# Mutating a minibinder against a phenylalanine–tRNA ligase domain

The target was the tRNA-binding domain of the phenylalanine–tRNA ligase beta subunit from Mycoplasma genitalium. Its binding site spanned helices, strands and loops, with a mixture of hydrophobic, polar and acidic side chains.

Target sequence: FNSPDYLQLAKVVSIQPHPHDNKLFICELQIDKNKFINVVSNANNINNPDNINKFVIVAKKGTELLNGLIVKTQNIKGIISEGILCSYIDINPFSRQIIEKTEVADAIIIDHVS

Starting minibinder, 76 residues: SREEEREYHRNMALINLLGLRALADKYAKDPEKRKELKKFVKKIRDKYVKILKELGDKEMVKIVKKMAKEILKILQ

Predicted starting complex, target first:
Amino acid sequence: FNSPDYLQLAKVVSIQPHPHDNKLFICELQIDKNKFINVVSNANNINNPDNINKFVIVAKKGTELLNGLIVKTQNIKGIISEGILCSYIDINPFSRQIIEKTEVADAIIIDHVS
Amino acid sequence: SREEEREYHRNMALINLLGLRALADKYAKDPEKRKELKKFVKKIRDKYVKILKELGDKEMVKIVKKMAKEILKILQ
Repeated sequence: FNSPDYLQLAKVVSIQPHPHDNKLFICELQIDKNKFINVVSNANNINNPDNINKFVIVAKKGTELLNGLIVKTQNIKGIISEGILCSYIDINPFSRQIIEKTEVADAIIIDHVS
Repeated sequence: SREEEREYHRNMALINLLGLRALADKYAKDPEKRKELKKFVKKIRDKYVKILKELGDKEMVKIVKKMAKEILKILQ
């Protein structure tokens, strides 16, 4: 990432299906005390109630991804999305040598932050 | 070394090591992935220790080493 000060650890507060696309999920994320954002995600592993209160890495508006895309606030089929959930590959491409092929589109989910 | 450059590398070091901790927890019982992940953790540790030493951030060097040690213990 070219602007890592826009990458942030965020706690998953809720996960809801997108009303207009069954492959999308609306993730309510706590980014700070009393600060919350919504991120629409198609990550293969995000729709699981066990993810509530776990942590994800969100790329916020202004982050340049490795493929050159700049993250923007987006209207995704009527739902405002304020970032993206980072995969292992988004953080470090060497992760591809470690993870299973089926996990390439998984979000990083962190059980505990110490 | 600028404060912005220091903050950039501190944040990237933390995010990389947290991601590696998640992988370690996931693959703790897979011997082949543990072996590869040990190499990856050591590589990331050494990268950020070098960068942070060049920036004079001795506190963050200690944090990176501690985080990597904890991950390697999971992978032992």

Each round mutated the best design so far, the incumbent, and compared the variant with it. All structures and effects on binding were inferred by computation, and none was observed experimentally.

## Round 1

With p.Tyr8Phe, predicted binding was reduced. Tyr8, in binder helix 1, had rested against target Pro4, and the variant could not be placed reliably. Phenylalanine lacks only the hydroxyl, suggesting a role for that group that the contacts did not reveal.

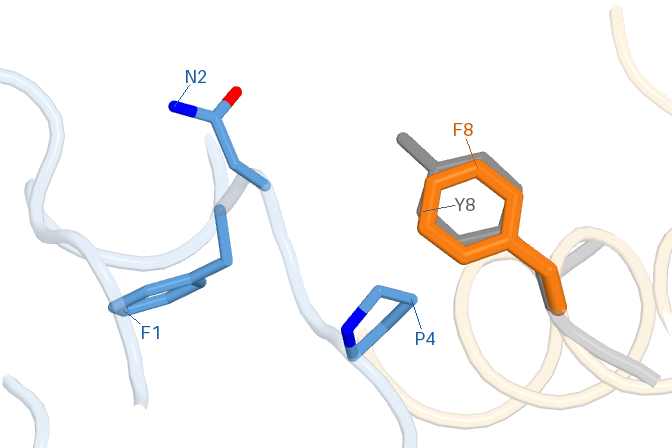
Mutation p.Tyr8Phe on the earlier pose near target Phe1, Asn2 and Pro4, with the old side chain gray, the new one orange and target residues blue. Dashes in these pictures mark polar contacts in a single prediction; only those that persist from model to model count as bonds in the text.

## Round 2

Computed binding went down with p.Tyr8Ala/p.Glu36Leu. Alanine removed the ring that met target Pro4, while leucine replaced a helix 2 glutamate that grazed target Ile98. No dependable complex emerged, and the two effects could not be separated.

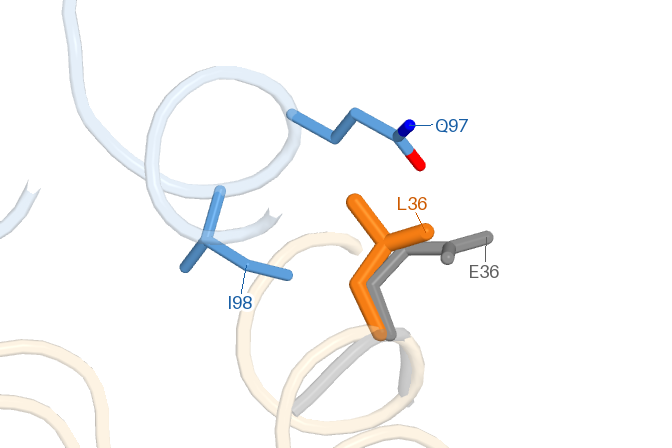
Mutation p.Glu36Leu on the earlier pose, near target Gln97 and Ile98.

## Round 3

The mutation p.Phe40Gln was expected to hurt binding. Phe40, in binder helix 2, had lain against target Asn92, Phe94 and Ile98. With a polar amide in place of that ring, the binder's position became uncertain.

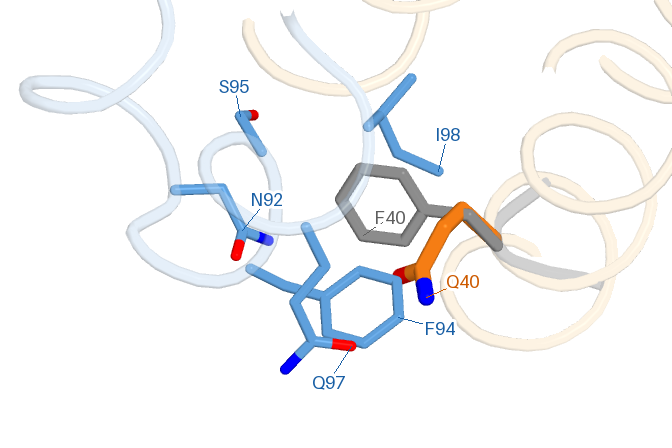
Mutation p.Phe40Gln on the earlier pose, near target Asn92, Phe94 and Ile98.

## Round 4

With p.Glu4Arg/p.Phe40Gln, predicted binding was greatly improved, and this variant became the incumbent. In binder helix 1, Glu4 had lacked a steady contact, and Arg4 only brushed target Pro4. Binder Gln40 packed against target Phe94, while binder Lys33 moved its packing from target Glu100 to Ile98.

Only Arg4 distinguished this binder from that of round 3, so it made the difference in the presence of Gln40. Its light contact hardly explained the gain, though reversing the charge may have suited the nearby target Asp5.

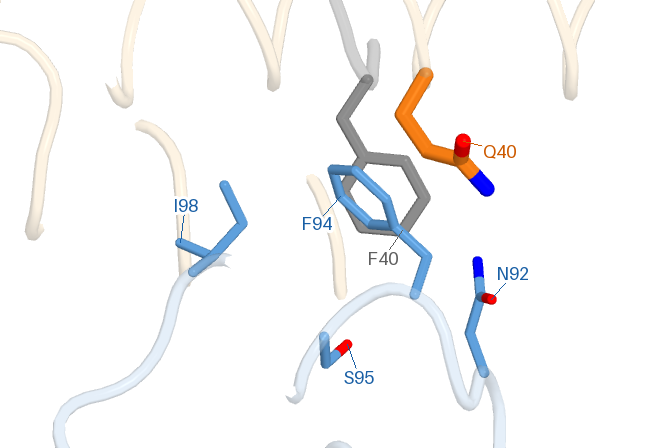
Mutation p.Phe40Gln beside target Asn92, Phe94, Ser95 and Ile98.

## Round 5

Computed binding fell sharply with p.Tyr8Arg/p.Ala22Gln. The original helix 1 residues had met target Pro4 and Tyr88, respectively, and the variant found no reliable placement. Loss of the ring, the longer side chain at position 22, or both could have been responsible.

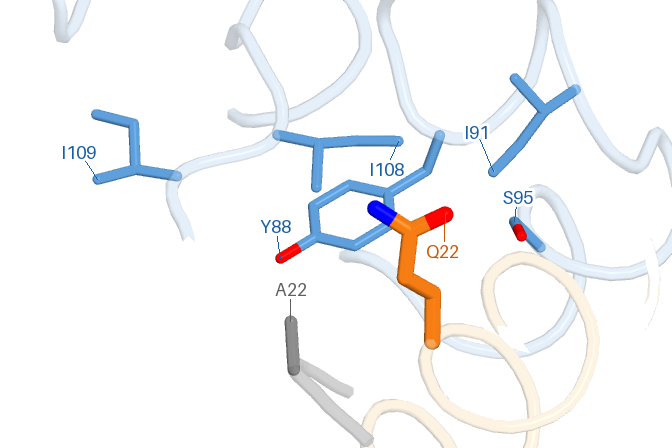
Mutation p.Ala22Gln on the earlier pose, near target Tyr88, Ile108 and Ile109.

## Round 6

The mutation p.Leu37Phe greatly reduced predicted binding. Leu37, in binder helix 2, had nestled against target Phe94 and Ile98, whereas the variant's arrangement was unresolved. Since phenylalanine is also hydrophobic, leucine's size and shape probably mattered.

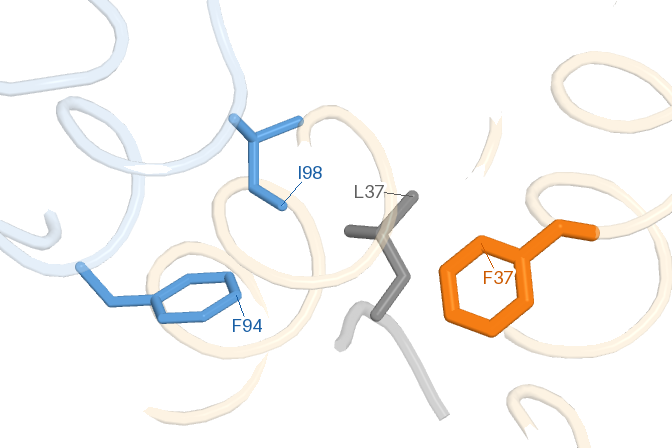
Mutation p.Leu37Phe on the earlier pose, near target Phe94 and Ile98.

## Round 7

Together, p.Leu37Arg/p.Gln40Met were expected to hurt binding severely. Both original residues had touched target Phe94, and no trustworthy complex was obtained. Placing a charge against the hydrophobic target Phe94 and Ile98 was a plausible cause, although the methionine was not tested alone.

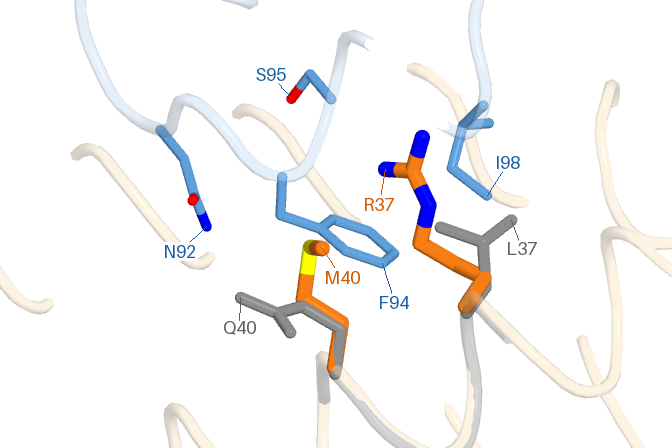
Mutations p.Leu37Arg/p.Gln40Met on the earlier pose, near target Asn92, Phe94 and Ile98.

## Round 8

Predicted binding was essentially unchanged by p.Lys26Ile/p.Tyr27Ile, and the incumbent stayed. In binder helix 1, Lys26 had formed a salt bridge and Tyr27 a hydrogen bond with target Glu103, the ring also covering target Ile98 and Ile99. The isoleucines instead met target Tyr88 and Ile98, respectively. Binder Leu23 gained contact with target Ser95, while binder Ala22 lost target Tyr88. New packing may have offset the lost polar interactions.

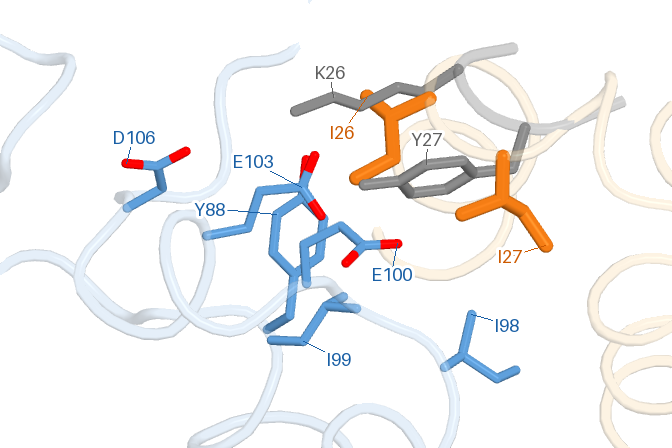
Mutations p.Lys26Ile/p.Tyr27Ile beside target Tyr88, Ile98, Ile99 and Glu103.

## Round 9

Computed binding went up with p.Glu36Leu, which was carried forward. The helix 2 glutamate had only skimmed target Phe94 and Ile98, whereas leucine packed against both. A nonpolar side chain probably suited this hydrophobic patch better. In hindsight, p.Tyr8Ala was the likelier cause of the loss in round 2, although the background differed.

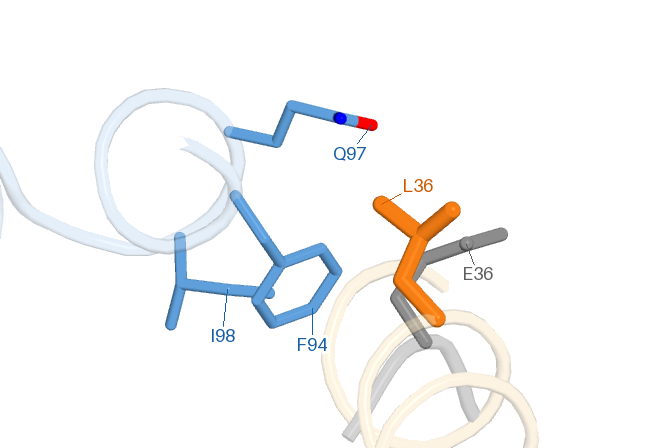
Mutation p.Glu36Leu beside target Phe94, Gln97 and Ile98.

## Round 10

With p.Leu23Met, predicted binding was greatly reduced. Leu23, in binder helix 1, had sat against target Tyr88, Ser95 and Ile98. Methionine kept those partners and reached target Ile99, but the binder shifted. The longer, flexible chain may have fitted less well despite its added contact.

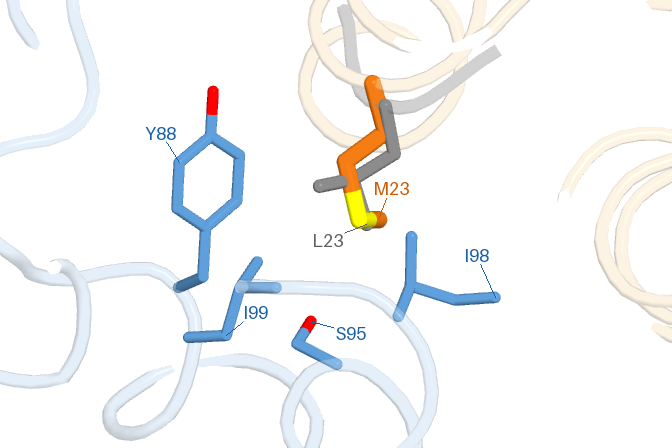
Mutation p.Leu23Met beside target Tyr88, Ser95, Ile98 and Ile99.

## Round 11

The mutation p.Arg4Phe sent computed binding steeply down. Arginine had lightly touched target Asp5 and Tyr6, while phenylalanine settled against target Pro4. The binder moved, its Leu23 and Tyr27 losing their packing against target Ile98 and Glu100, respectively. This was consistent with a useful positive charge at position 4.

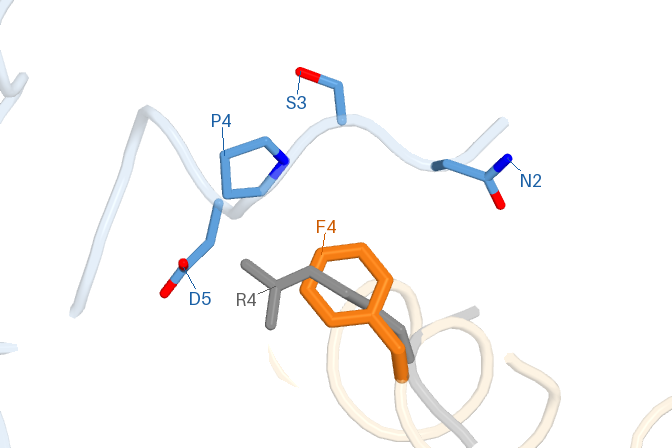
Mutation p.Arg4Phe near target Pro4 and Asp5, with the old binder laid onto the new pose.

## Round 12

Predicted binding was much reduced by p.His9Ser. Neither residue at this helix 1 position contacted the target consistently. Elsewhere, binder Met12 lost its packing against target Leu7, and binder Asn16 gained a hydrogen bond to target Asn92. The effect was presumably indirect, and the contacts left its size unexplained.

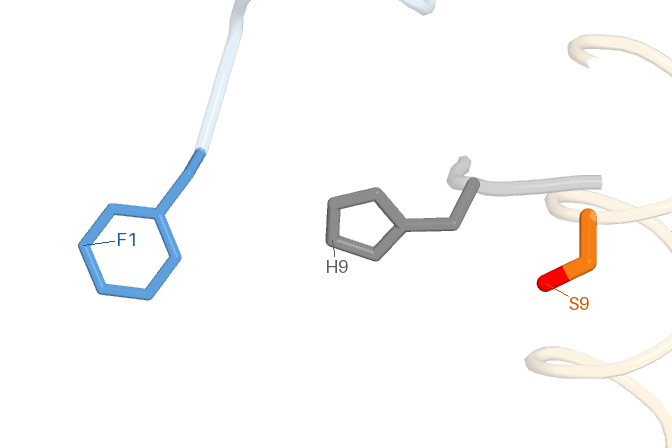
Mutation p.His9Ser with target Phe1.

## Round 13

The pair p.Gly19Asp/p.Gln40Arg was expected to hurt binding greatly. Gly19, in binder helix 1, had just reached target Tyr88, and binder Gln40 had met target Phe94. The variant could not be positioned with confidence. Either mutation may have brought unwelcome bulk and charge beside an aromatic ring.

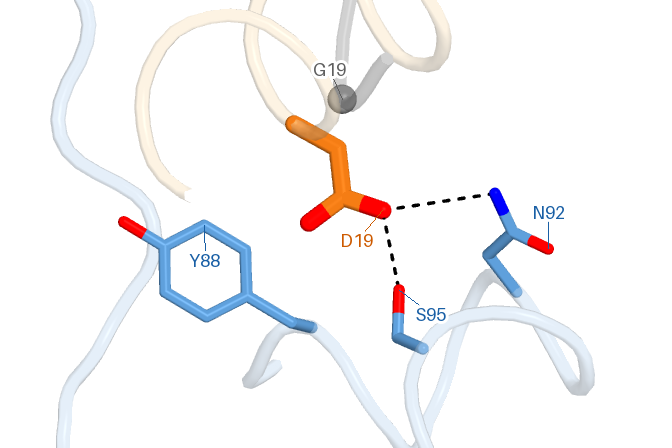
Mutation p.Gly19Asp with target Tyr88, Asn92 and Ser95.

## Round 14

With p.Glu5Leu/p.Leu23Lys, computed binding dropped sharply. In binder helix 1, Glu5 had lain against target Phe1, and Leu23 against target Tyr88, Ser95 and Ile98. No reliable arrangement remained. Lysine's charge in a largely hydrophobic setting was a likely liability, but neither mutation was isolated.

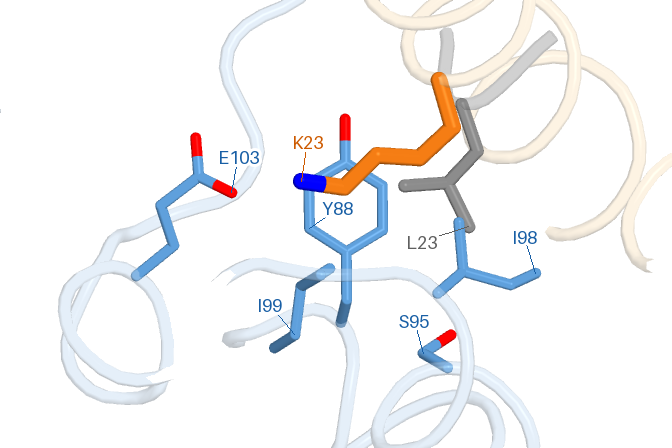
Mutation p.Leu23Lys with target Tyr88, Ser95, Ile98 and Glu103.

## Round 15

The mutation p.Met12Ser strongly reduced predicted binding. Methionine had reached from helix 1 to target Leu7, whereas serine made no lasting contact and the binder shifted. Serine was probably too short and polar to sustain this packing, which had also disappeared in round 12.

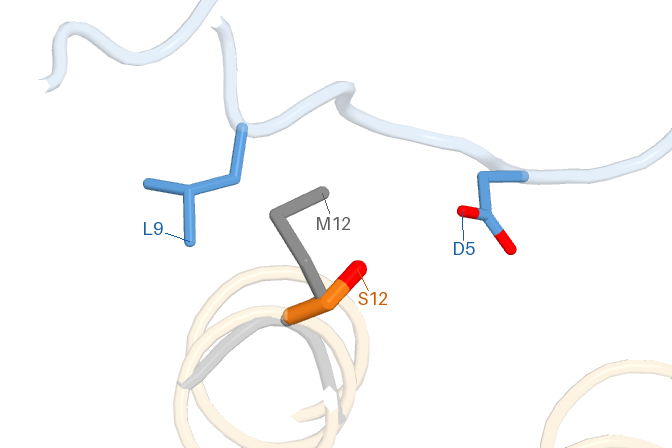
Mutation p.Met12Ser near target Asp5 and Leu9, with the old binder laid onto the new pose.

## Round 16

Computed binding went down with p.Leu20Phe. This helix 1 position kept its contact with target Phe94 and added target Asn92, to which binder Asn16 also gained a hydrogen bond. However, binder Tyr27 and Leu37 lost packing against target Ile99 and Phe94, respectively, suggesting that the larger ring disturbed the surrounding fit.

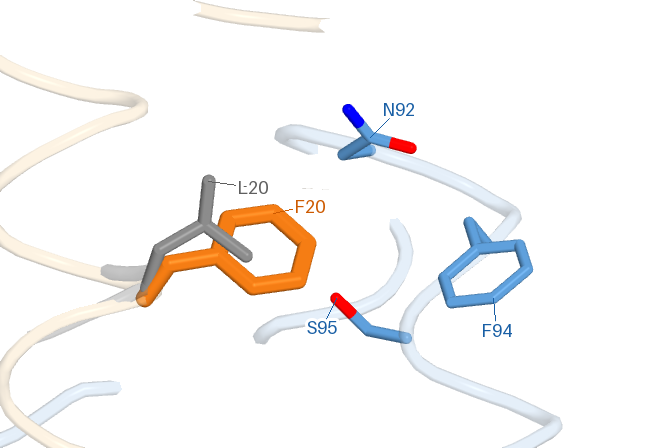
Mutation p.Leu20Phe beside target Asn92, Phe94 and Ser95.

## Round 17

With p.Tyr27Arg, predicted binding was reduced. Tyrosine had covered target Ile98, Ile99 and Glu100 and hydrogen-bonded to target Glu103. Arginine formed a salt bridge with that same Glu103 and a backbone hydrogen bond with target Ile98, its only remaining packing partner. Binder Lys33 lost its salt bridge to target Glu100 and switched its backbone hydrogen bond from target Ile98 to Gln97. Arginine may have displaced the like-charged lysine.

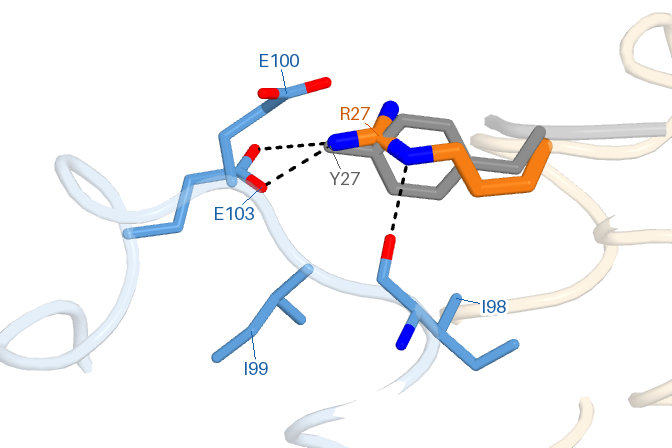
Mutation p.Tyr27Arg beside target Ile98, Ile99, Glu100 and Glu103.

## Round 18

The pair p.Asn11Leu/p.Leu37His lowered computed binding greatly. Asn11, in binder helix 1, had grazed target Leu7, while binder Leu37 had engaged target Phe94 and Ile98. The variant's placement was uncertain. Histidine's polar ring was the likelier cause, given the earlier results at position 37, though it was not tested separately.

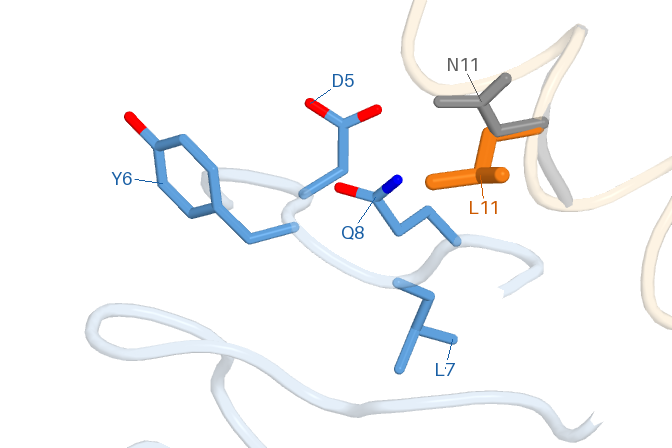
Mutation p.Asn11Leu on the earlier pose, near target Asp5, Tyr6, Leu7 and Gln8.

## Round 19

The pair p.Ala22Asn/p.Lys50Glu was expected to help binding and was kept. Like alanine, binder Asn22 packed against target Tyr88, but it added hydrogen bonds to that residue and to the backbone of target Ile109. Position 50, in binder helix 2, had no steady contact before or after. The amide's bonds offered a plausible explanation, although the charge reversal may also have contributed.

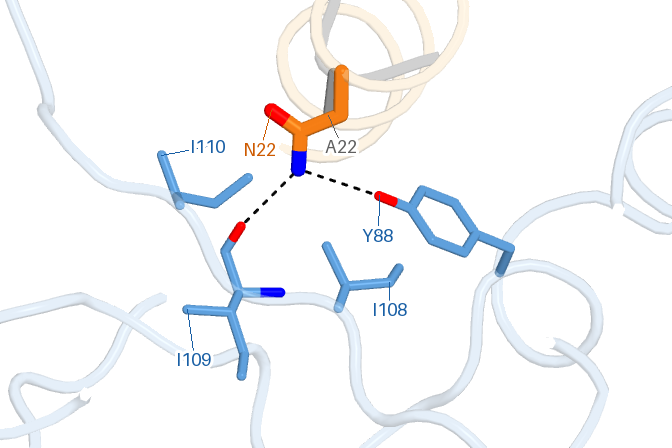
Mutation p.Ala22Asn beside target Tyr88, Ile108, Ile109 and Ile110.

## The final design

The best design came from round 19 and carried p.Glu4Arg/p.Ala22Asn/p.Glu36Leu/p.Phe40Gln/p.Lys50Glu. Its predicted binding was greatly improved over the start, and its interface was modelled with confidence.

Final sequence: SREREREYHRNMALINLLGLRNLADKYAKDPEKRKLLKKQVKKIRDKYVEILKELGDKEMVKIVKKMAKEILKILQ

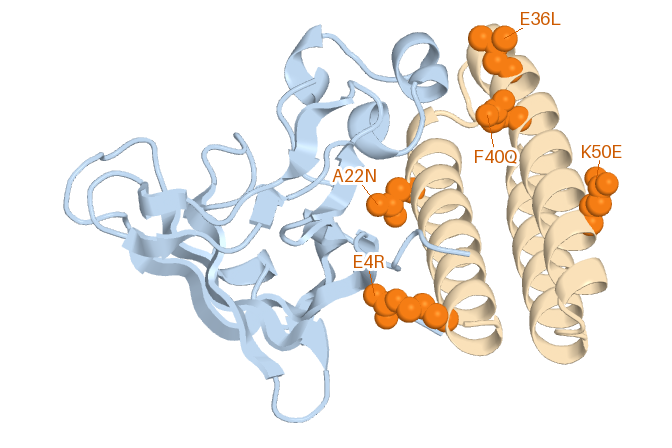
The final complex, with the target pale blue, the binder pale orange and side chains that differ from the start as orange spheres.

## What the target wants from a binder

The predictions favored closely fitted hydrophobic side chains over target Tyr88, Phe94 and Ile98, supplied by binder Leu20, Leu23, Leu36 and Leu37. Binder Gln40 also met target Phe94, but was favored only alongside binder Arg4. A second patch, around target Leu7 and Leu9, was covered by binder Met12, Leu14, Ile15 and Leu18, of which only Met12 was varied.

Around these patches, the favored binder had a positive residue at position 4, tyrosine at 8, histidine at 9 and a short amide at 22 that reached target Tyr88 and Ile109. Binder Lys26, Tyr27 and Lys33 offered charges and hydrogen bonds to the acidic edge formed by target Glu100 and Glu103, although paired isoleucines at 26 and 27 fared about equally.

The predictions argued against aromatic rings at binder positions 4, 20 and 37, serine at 9 or 12, and arginine at 27. Every variant that replaced binder Tyr8, Leu23 or Leu37 had reduced predicted binding. Added contacts were favored only when they left the binder's placement and its neighboring interactions intact.